User: My target is a DUF4352 domain-containing protein from Flavobacterium, and my binder is a nanobody.

Target: MYNSVFFHTVLLFLGAISGQLSTQLQSDIATAKTTLNPQVLEIKKQITGGGTIDLIDATTNRIDGICSFDKNILQTGRAFVLDQISIGYAKDAATGKEGSLKYNIAAPAPLLNALFIINQNGREVLRMPVADLHNIAAGQNVNDQYTQLKSLCYLVDDKSITLQLKFAPGVVMDDTTDKHYVYLRLNGLQTSIKAS

Starting nanobody: QLQLVESGGGLVQAGGSMRLSCAASGTSDFLIVGWHRQAPGKQRELVAKIILGKPFYDDSVKGRFTISRDNTKNTVYLQMNSLKVEDTAVYYCAAILNENPRYEYWGQGTQVTVSS

This is the structural model for those sequences.
Amino acid sequence: MYNSVFFHTVLLFLGAISGQLSTQLQSDIATAKTTLNPQVLEIKKQITGGGTIDLIDATTNRIDGICSFDKNILQTGRAFVLDQISIGYAKDAATGKEGSLKYNIAAPAPLLNALFIINQNGREVLRMPVADLHNIAAGQNVNDQYTQLKSLCYLVDDKSITLQLKFAPGVVMDDTTDKHYVYLRLNGLQTSIKAS
Amino acid sequence: QLQLVESGGGLVQAGGSMRLSCAASGTSDFLIVGWHRQAPGKQRELVAKIILGKPFYDDSVKGRFTISRDNTKNTVYLQMNSLKVEDTAVYYCAAILNENPRYEYWGQGTQVTVSS
Repeated sequence: MYNSVFFHTVLLFLGAISGQLSTQLQSDIATAKTTLNPQVLEIKKQITGGGTIDLIDATTNRIDGICSFDKNILQTGRAFVLDQISIGYAKDAATGKEGSLKYNIAAPAPLLNALFIINQNGREVLRMPVADLHNIAAGQNVNDQYTQLKSLCYLVDDKSITLQLKFAPGVVMDDTTDKHYVYLRLNGLQTSIKAS
Repeated sequence: QLQLVESGGGLVQAGGSMRLSCAASGTSDFLIVGWHRQAPGKQRELVAKIILGKPFYDDSVKGRFTISRDNTKNTVYLQMNSLKVEDTAVYYCAAILNENPRYEYWGQGTQVTVSS
């Protein structure tokens, strides 16, 4: 659960990086027209078992309960600051199961050894092994599944975002019978315009 | 676990100078570190902070106070020049770590008294 310290921390952080935000959002922050809302940006996706996989692209559609991204851009005024990430794993014999799986099983070694990489407009936002973001514990509380990052990360509005899984060269998942699914969650605060 | 200990406070005449120090024990990977003050009967207020290597100052101290950090000594300083009676307060060091942006650590405070 977020608290007042975290909200104020993120406000100060946004002020310090404001030159990287859209002109409209910079103005809204400077004139106290923005607020922060708790938000989880999520993606549930069937993946191939190797190579470099983009979790979003310019054809991505927002689907409630499956994907928070519409295309690969955050709307103007909707910057996002995150401190926690989770990657869940599931498998099933069928395609199209993104919305109906539990994502509560251990990821296979090829996926654990893969890198999760966030880039935005030439800036590398994050590069971490999936193993550091994949937390499984008995009882499987959703909050227990998050990894607390060593520093705040941010996604500016209006610039293309790349979210990638990158398998080691020549490494593929062993199980070719089942379909593989990942559940990415980015936990943080998102800017919005204050209601007047 | 982070612990913050302030030192350097005391009595000083108006127009004088004083330097406060904040020694940090444990990790020094600060997201935000800085100084607040509380005058008698008033709310605690921000004085200065460093975030992403950039200093920020309250308007009442801008040009007179300088915040700096010595990473090798794990210490944050507040240099206070041209002190005024209005600067009389308990000064608190406060920090937020990159690895835990939800918690703010506070020192015990050090008294600064500016006499006319």

How does this design sit?

Advisor: Numbering sequentially along each chain, the nanobody's Leu31 and Ile32 in CDR1 and Lys49, Ile51 and Leu52 in CDR2 cover a helical target surface formed by Thr9, Leu12, Phe13 and Ala16. CDR3 reaches target Phe6, Asp83 and the loop around Ser151. Every structure and binding outcome here comes from computation rather than experiment. Each mutant is compared with the parent, the best design so far.

User: Binder Ile32 touches target Thr9 and Leu12, Ile96 touches Thr9, and Arg102 forms a salt bridge with Asp83. Does combining Ile32 to Leu, Ile96 to Tyr and Arg102 to Ile weaken or strengthen predicted binding?

Advisor: It weakens predicted binding greatly, leaving no reliable pose. Losing the salt bridge may contribute, but the substitutions cannot be separated.

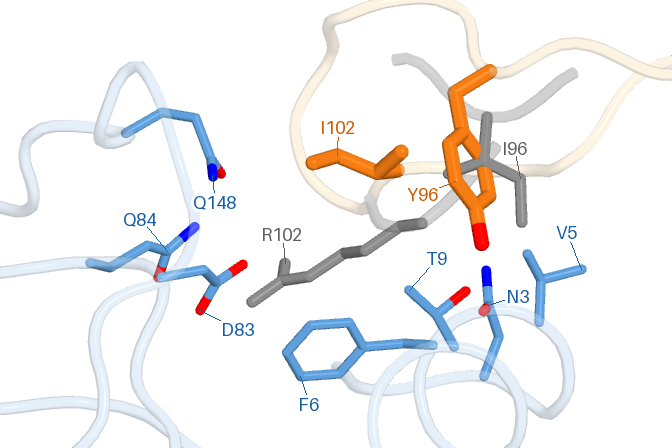
Arg102 to Ile and Ile96 to Tyr overlaid on the parent's pose near target Thr9 and Asp83, with old side chains gray, new ones orange and target residues blue. Only one of the repeated predictions is pictured each time, with dashes for its possible hydrogen bonds; the discussion ignores those that don't recur across predictions.

User: Binder Leu31 rests against target Thr9, Phe13 and Leu152, and Asn98 against Ser151. With Leu31 to Tyr, Ile32 to Phe and Asn98 to Asp, should we expect improvement?

Advisor: No, expect a steep decline. The placement becomes uncertain; the added rings may crowd the helix, though the new charge could also matter.

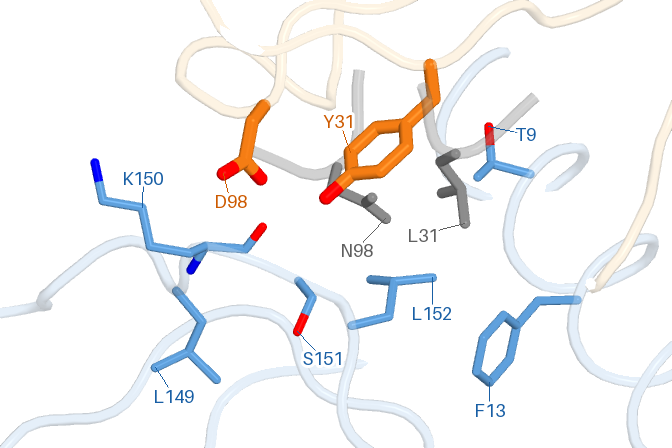
Leu31 to Tyr and Asn98 to Asp overlaid near target Phe13 and Ser151.

User: Say what Ile96 to Thr, at the contact with target Thr9, does to the interaction.

Advisor: It loosens the modelled interaction sharply, and no dependable pose emerges. Threonine keeps the branching but adds a hydroxyl, suggesting that this spot prefers a nonpolar group.

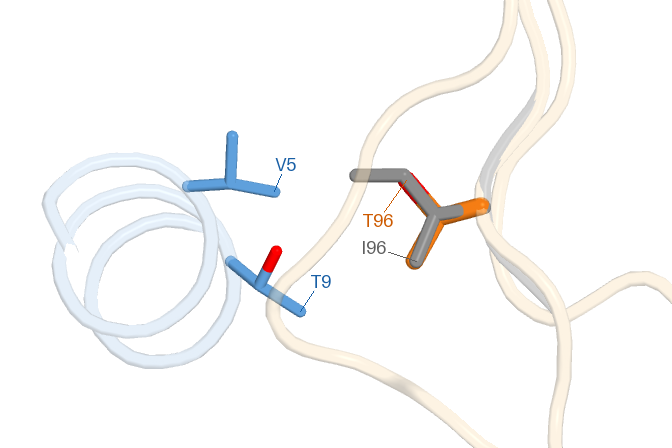
Ile96 to Thr overlaid near target Val5 and Thr9.

User: Binder Leu52 meets target Phe13 and Ala16, and Lys54 hydrogen-bonds to Ala16's backbone. Do Leu52 to Ile, Lys54 to Val and Arg102 to Leu make a weaker binder?

Advisor: Yes, a far weaker one is predicted, with unresolved contacts. Removing both positive side chains may cost their polar interactions, but no single substitution can be blamed.

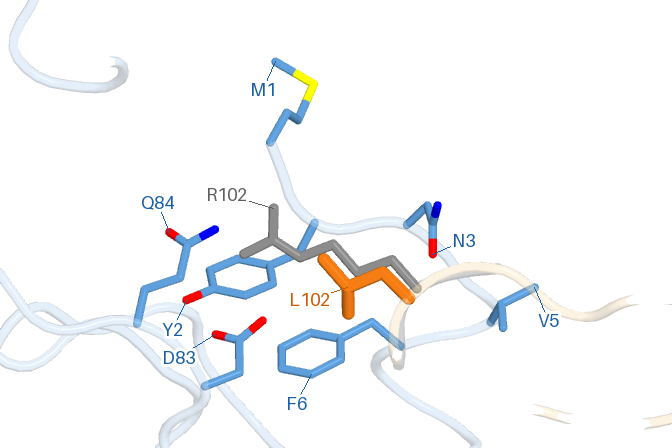
Arg102 to Leu overlaid near target Phe6 and Asp83.

User: Does Asn98 to Thr, at the contact with target Ser151, weaken or strengthen modelled binding?

Advisor: It weakens modelled binding. Threonine leaves Ser151 and only grazes target Leu149 and Lys150, while binder Leu52 loses target Ala16. Its shorter, branched shape probably fits this loop less well.

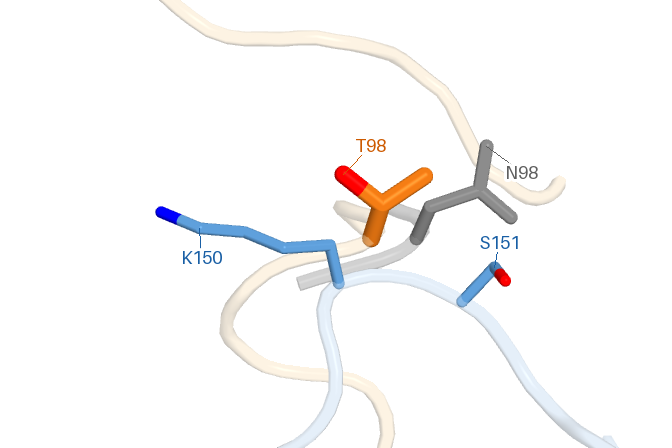
Asn98 to Thr beside target Lys150 and Ser151.

User: If we introduce Leu31 to Gln, where leucine contacts target Thr9, Phe13 and Leu152, should the binder improve?

Advisor: No, expect a large decline, without a trustworthy pose. A polar amide is probably a poor partner for that mostly greasy patch.

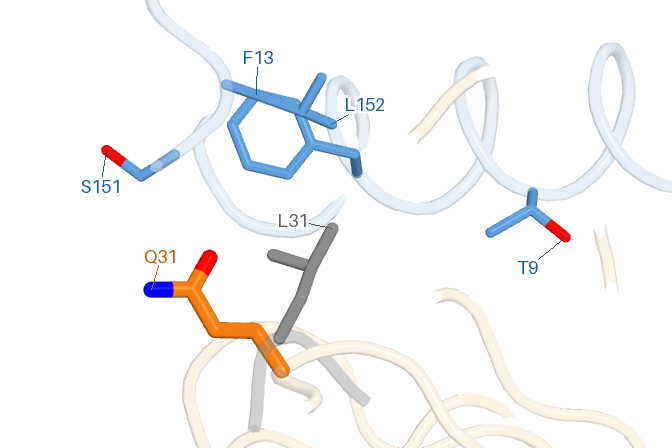
Leu31 to Gln beside target Thr9, Phe13 and Leu152.

User: Say what Leu31 to Val does at that same patch.

Advisor: It greatly loosens the predicted interaction, and the placement is unclear. Valine is nonpolar but shorter, so reach seems to matter too.

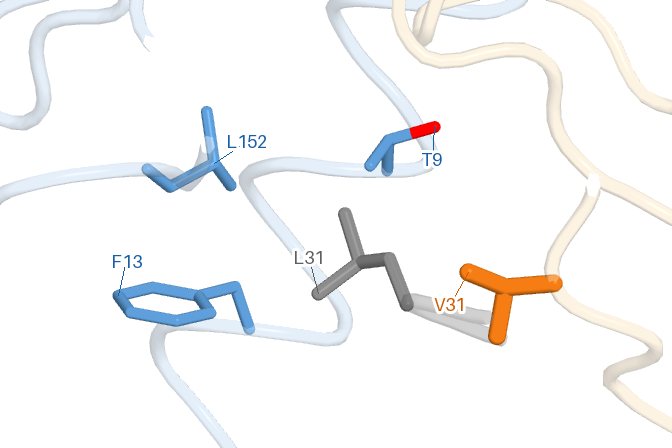
Leu31 to Val overlaid near target Thr9, Phe13 and Leu152.

User: Binder Lys49 lies against target Leu12, Glu99 brushes Gln148 through Lys150, and Tyr103 skims Val5. Would Lys49 to Leu, Glu99 to Trp and Tyr103 to Trp make a weaker binder?

Advisor: Yes, much weaker in the prediction. No convincing pose remains, so contacts cannot explain which substitution matters.

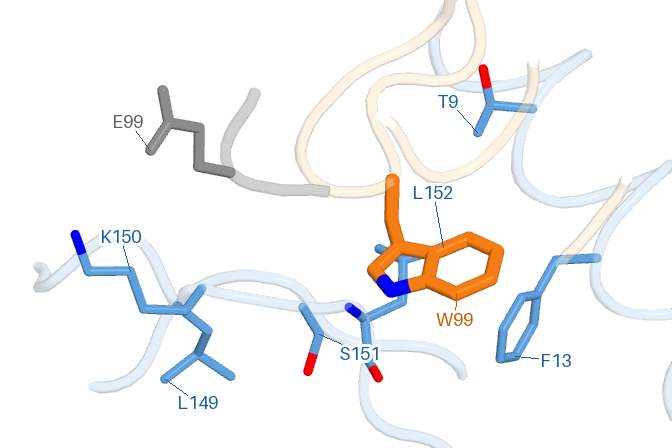
Glu99 to Trp overlaid near target Leu149, Lys150 and Ser151.

User: Does Leu52 to Pro, where leucine meets target Phe13 and Ala16, weaken or strengthen computed binding?

Advisor: It weakens computed binding severely, leaving the pose in doubt. Proline has less reach and restricts the backbone, which may distort CDR2.

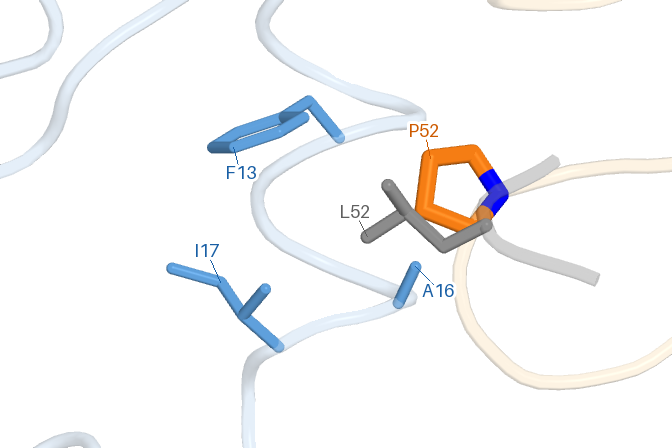
Leu52 to Pro overlaid near target Phe13, Ala16 and Ile17.

User: Should we expect improvement from Ile96 to Asn, at the contact with target Thr9?

Advisor: No, expect a major decline, again without a settled pose. As with threonine, polarity seems unwelcome here.

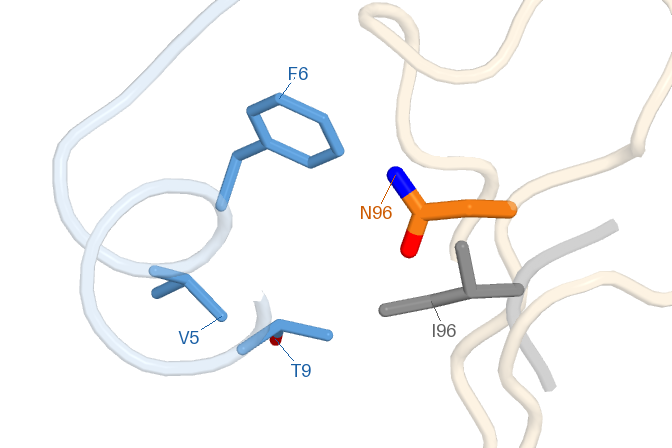
Ile96 to Asn beside target Val5, Phe6 and Thr9.

User: Say what Leu31 to Tyr does alone, at the patch around target Phe13.

Advisor: It loosens the predicted interaction drastically, with no clear placement. The ring may be too bulky; together with glutamine and valine, this suggests a patch suited to leucine's size and greasiness.

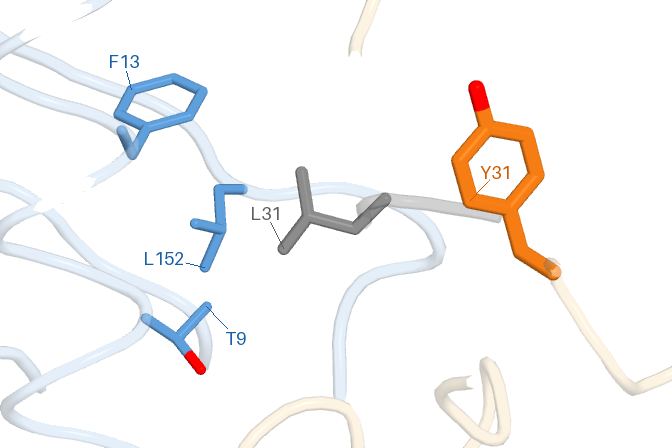
Leu31 to Tyr overlaid near target Thr9, Phe13 and Leu152.

User: Besides pairing with target Asp83, binder Arg102 touches Tyr2 and Phe6 and makes a backbone hydrogen bond to Asn3. Does Arg102 to Tyr make a weaker binder?

Advisor: Yes, far weaker as modelled, with no reliable contacts to inspect. This parent may depend on the salt bridge to hold its position.

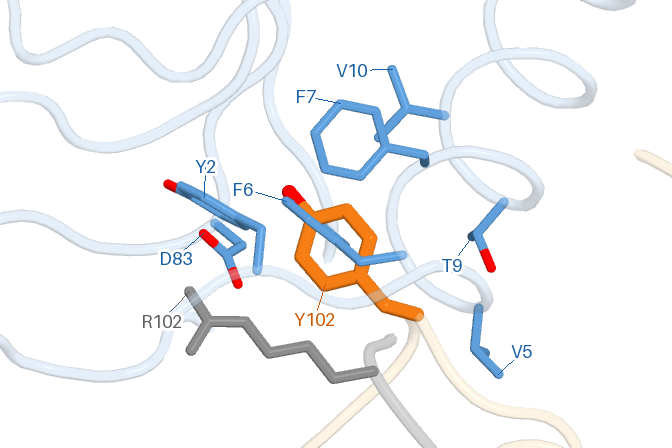
Arg102 to Tyr overlaid near target Tyr2, Phe6 and Asp83.

User: Binder Phe56 has no consistent target contact, while Ile96 meets target Thr9 and Asn98 meets Ser151. Do Phe56 to Glu, Ile96 to Val and Asn98 to Gln weaken or strengthen predicted binding?

Advisor: They strengthen predicted binding, and this mutant replaces the starting design as parent. Glu56 makes no lasting contact, Val96 stays nonpolar but only brushes Thr9, and Gln98 keeps Ser151. Binder Lys54 loses its hydrogen bond to target Ala16, and Arg102 loses Tyr2. These contacts do not explain the gain.

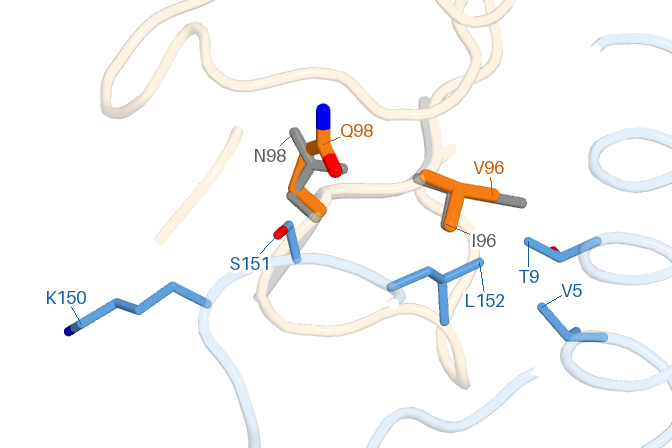
Asn98 to Gln and Ile96 to Val beside target Thr9 and Ser151.

User: Binder Gln98 now touches target Ser151. If we introduce Gln98 to Asn, should we expect improvement?

Advisor: Yes, improvement is expected, making this the parent, with Glu56 and Val96 retained. Asparagine still meets Ser151, although binder Glu99 stops packing against target Lys150. The shorter amide may fit the loop better, so the previous gain probably comes from Glu56, Val96 or both.

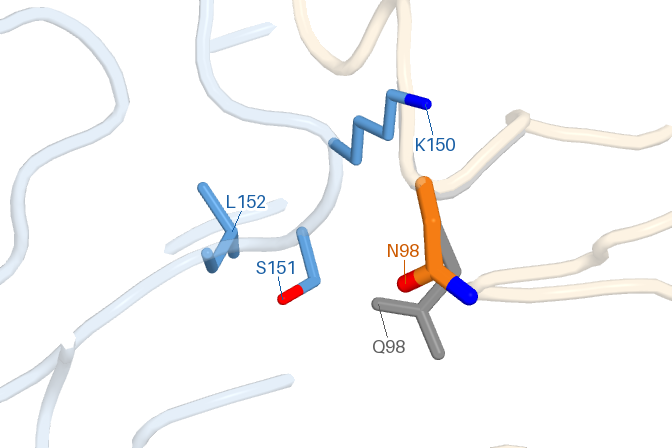
Gln98 to Asn beside target Lys150, Ser151 and Leu152.

User: In this parent, Arg102 keeps its contacts with target Asn3, Phe6 and Asp83. Say what Arg102 to Tyr does here.

Advisor: It tightens the predicted interaction and is carried forward. Tyrosine nestles against target Tyr2, Phe6, Asp83 and Gln148, keeps the backbone hydrogen bond to Asn3, and hydrogen-bonds to Asp83 and Gln148. Binder Pro101 loses target Asp83, and binder Glu104 loses target Val5.

Ring packing and hydroxyl bonds plausibly outweigh the lost salt bridge. Since the same substitution fares far worse in the starting design, its benefit appears to depend on Glu56, Val96 or both.

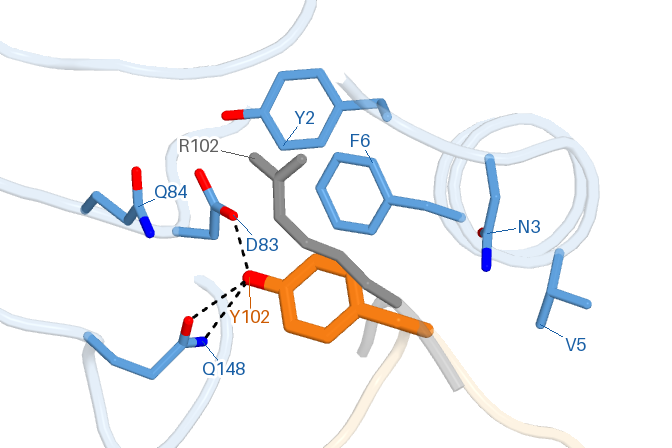
Arg102 to Tyr beside target Tyr2, Phe6, Asp83 and Gln148.

User: Which design ranks best overall?

Advisor: The one carrying Phe56 to Glu, Ile96 to Val and Arg102 to Tyr. It has a confidently modelled interface and is predicted to bind far better than the start.

Final nanobody: QLQLVESGGGLVQAGGSMRLSCAASGTSDFLIVGWHRQAPGKQRELVAKIILGKPEYDDSVKGRFTISRDNTKNTVYLQMNSLKVEDTAVYYCAAVLNENPYYEYWGQGTQVTVSS

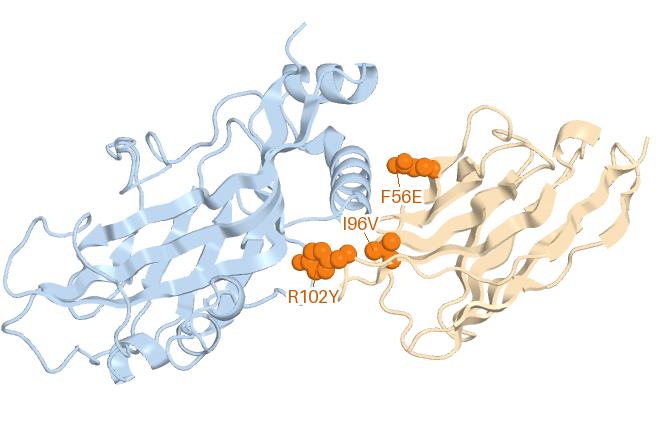
The whole final complex, with the target pale blue, the binder pale orange and side chains that differ from the start as orange spheres.

User: What does this target want from a binder?

Advisor: The predictions favor nonpolar coverage of the target helix by binder Leu31, Ile32, Ile51 and Leu52, with Lys49 against target Leu12. In CDR3, they favor Asn98's short amide at target Ser151, and the best model has Glu99 bonded backbone to backbone with target Lys150 and Pro101 against target Phe6 and Leu152. Tyr102 offers a ring and hydroxyl to target Phe6, Asp83 and Gln148, but is favored only in the design that also has Glu56 and Val96.

They disfavor polar, shorter or aromatic replacements for Leu31, proline at 52, small polar residues at 96 and threonine at 98. They also suggest that a substitution rejected in one parent can deserve another look in a different one.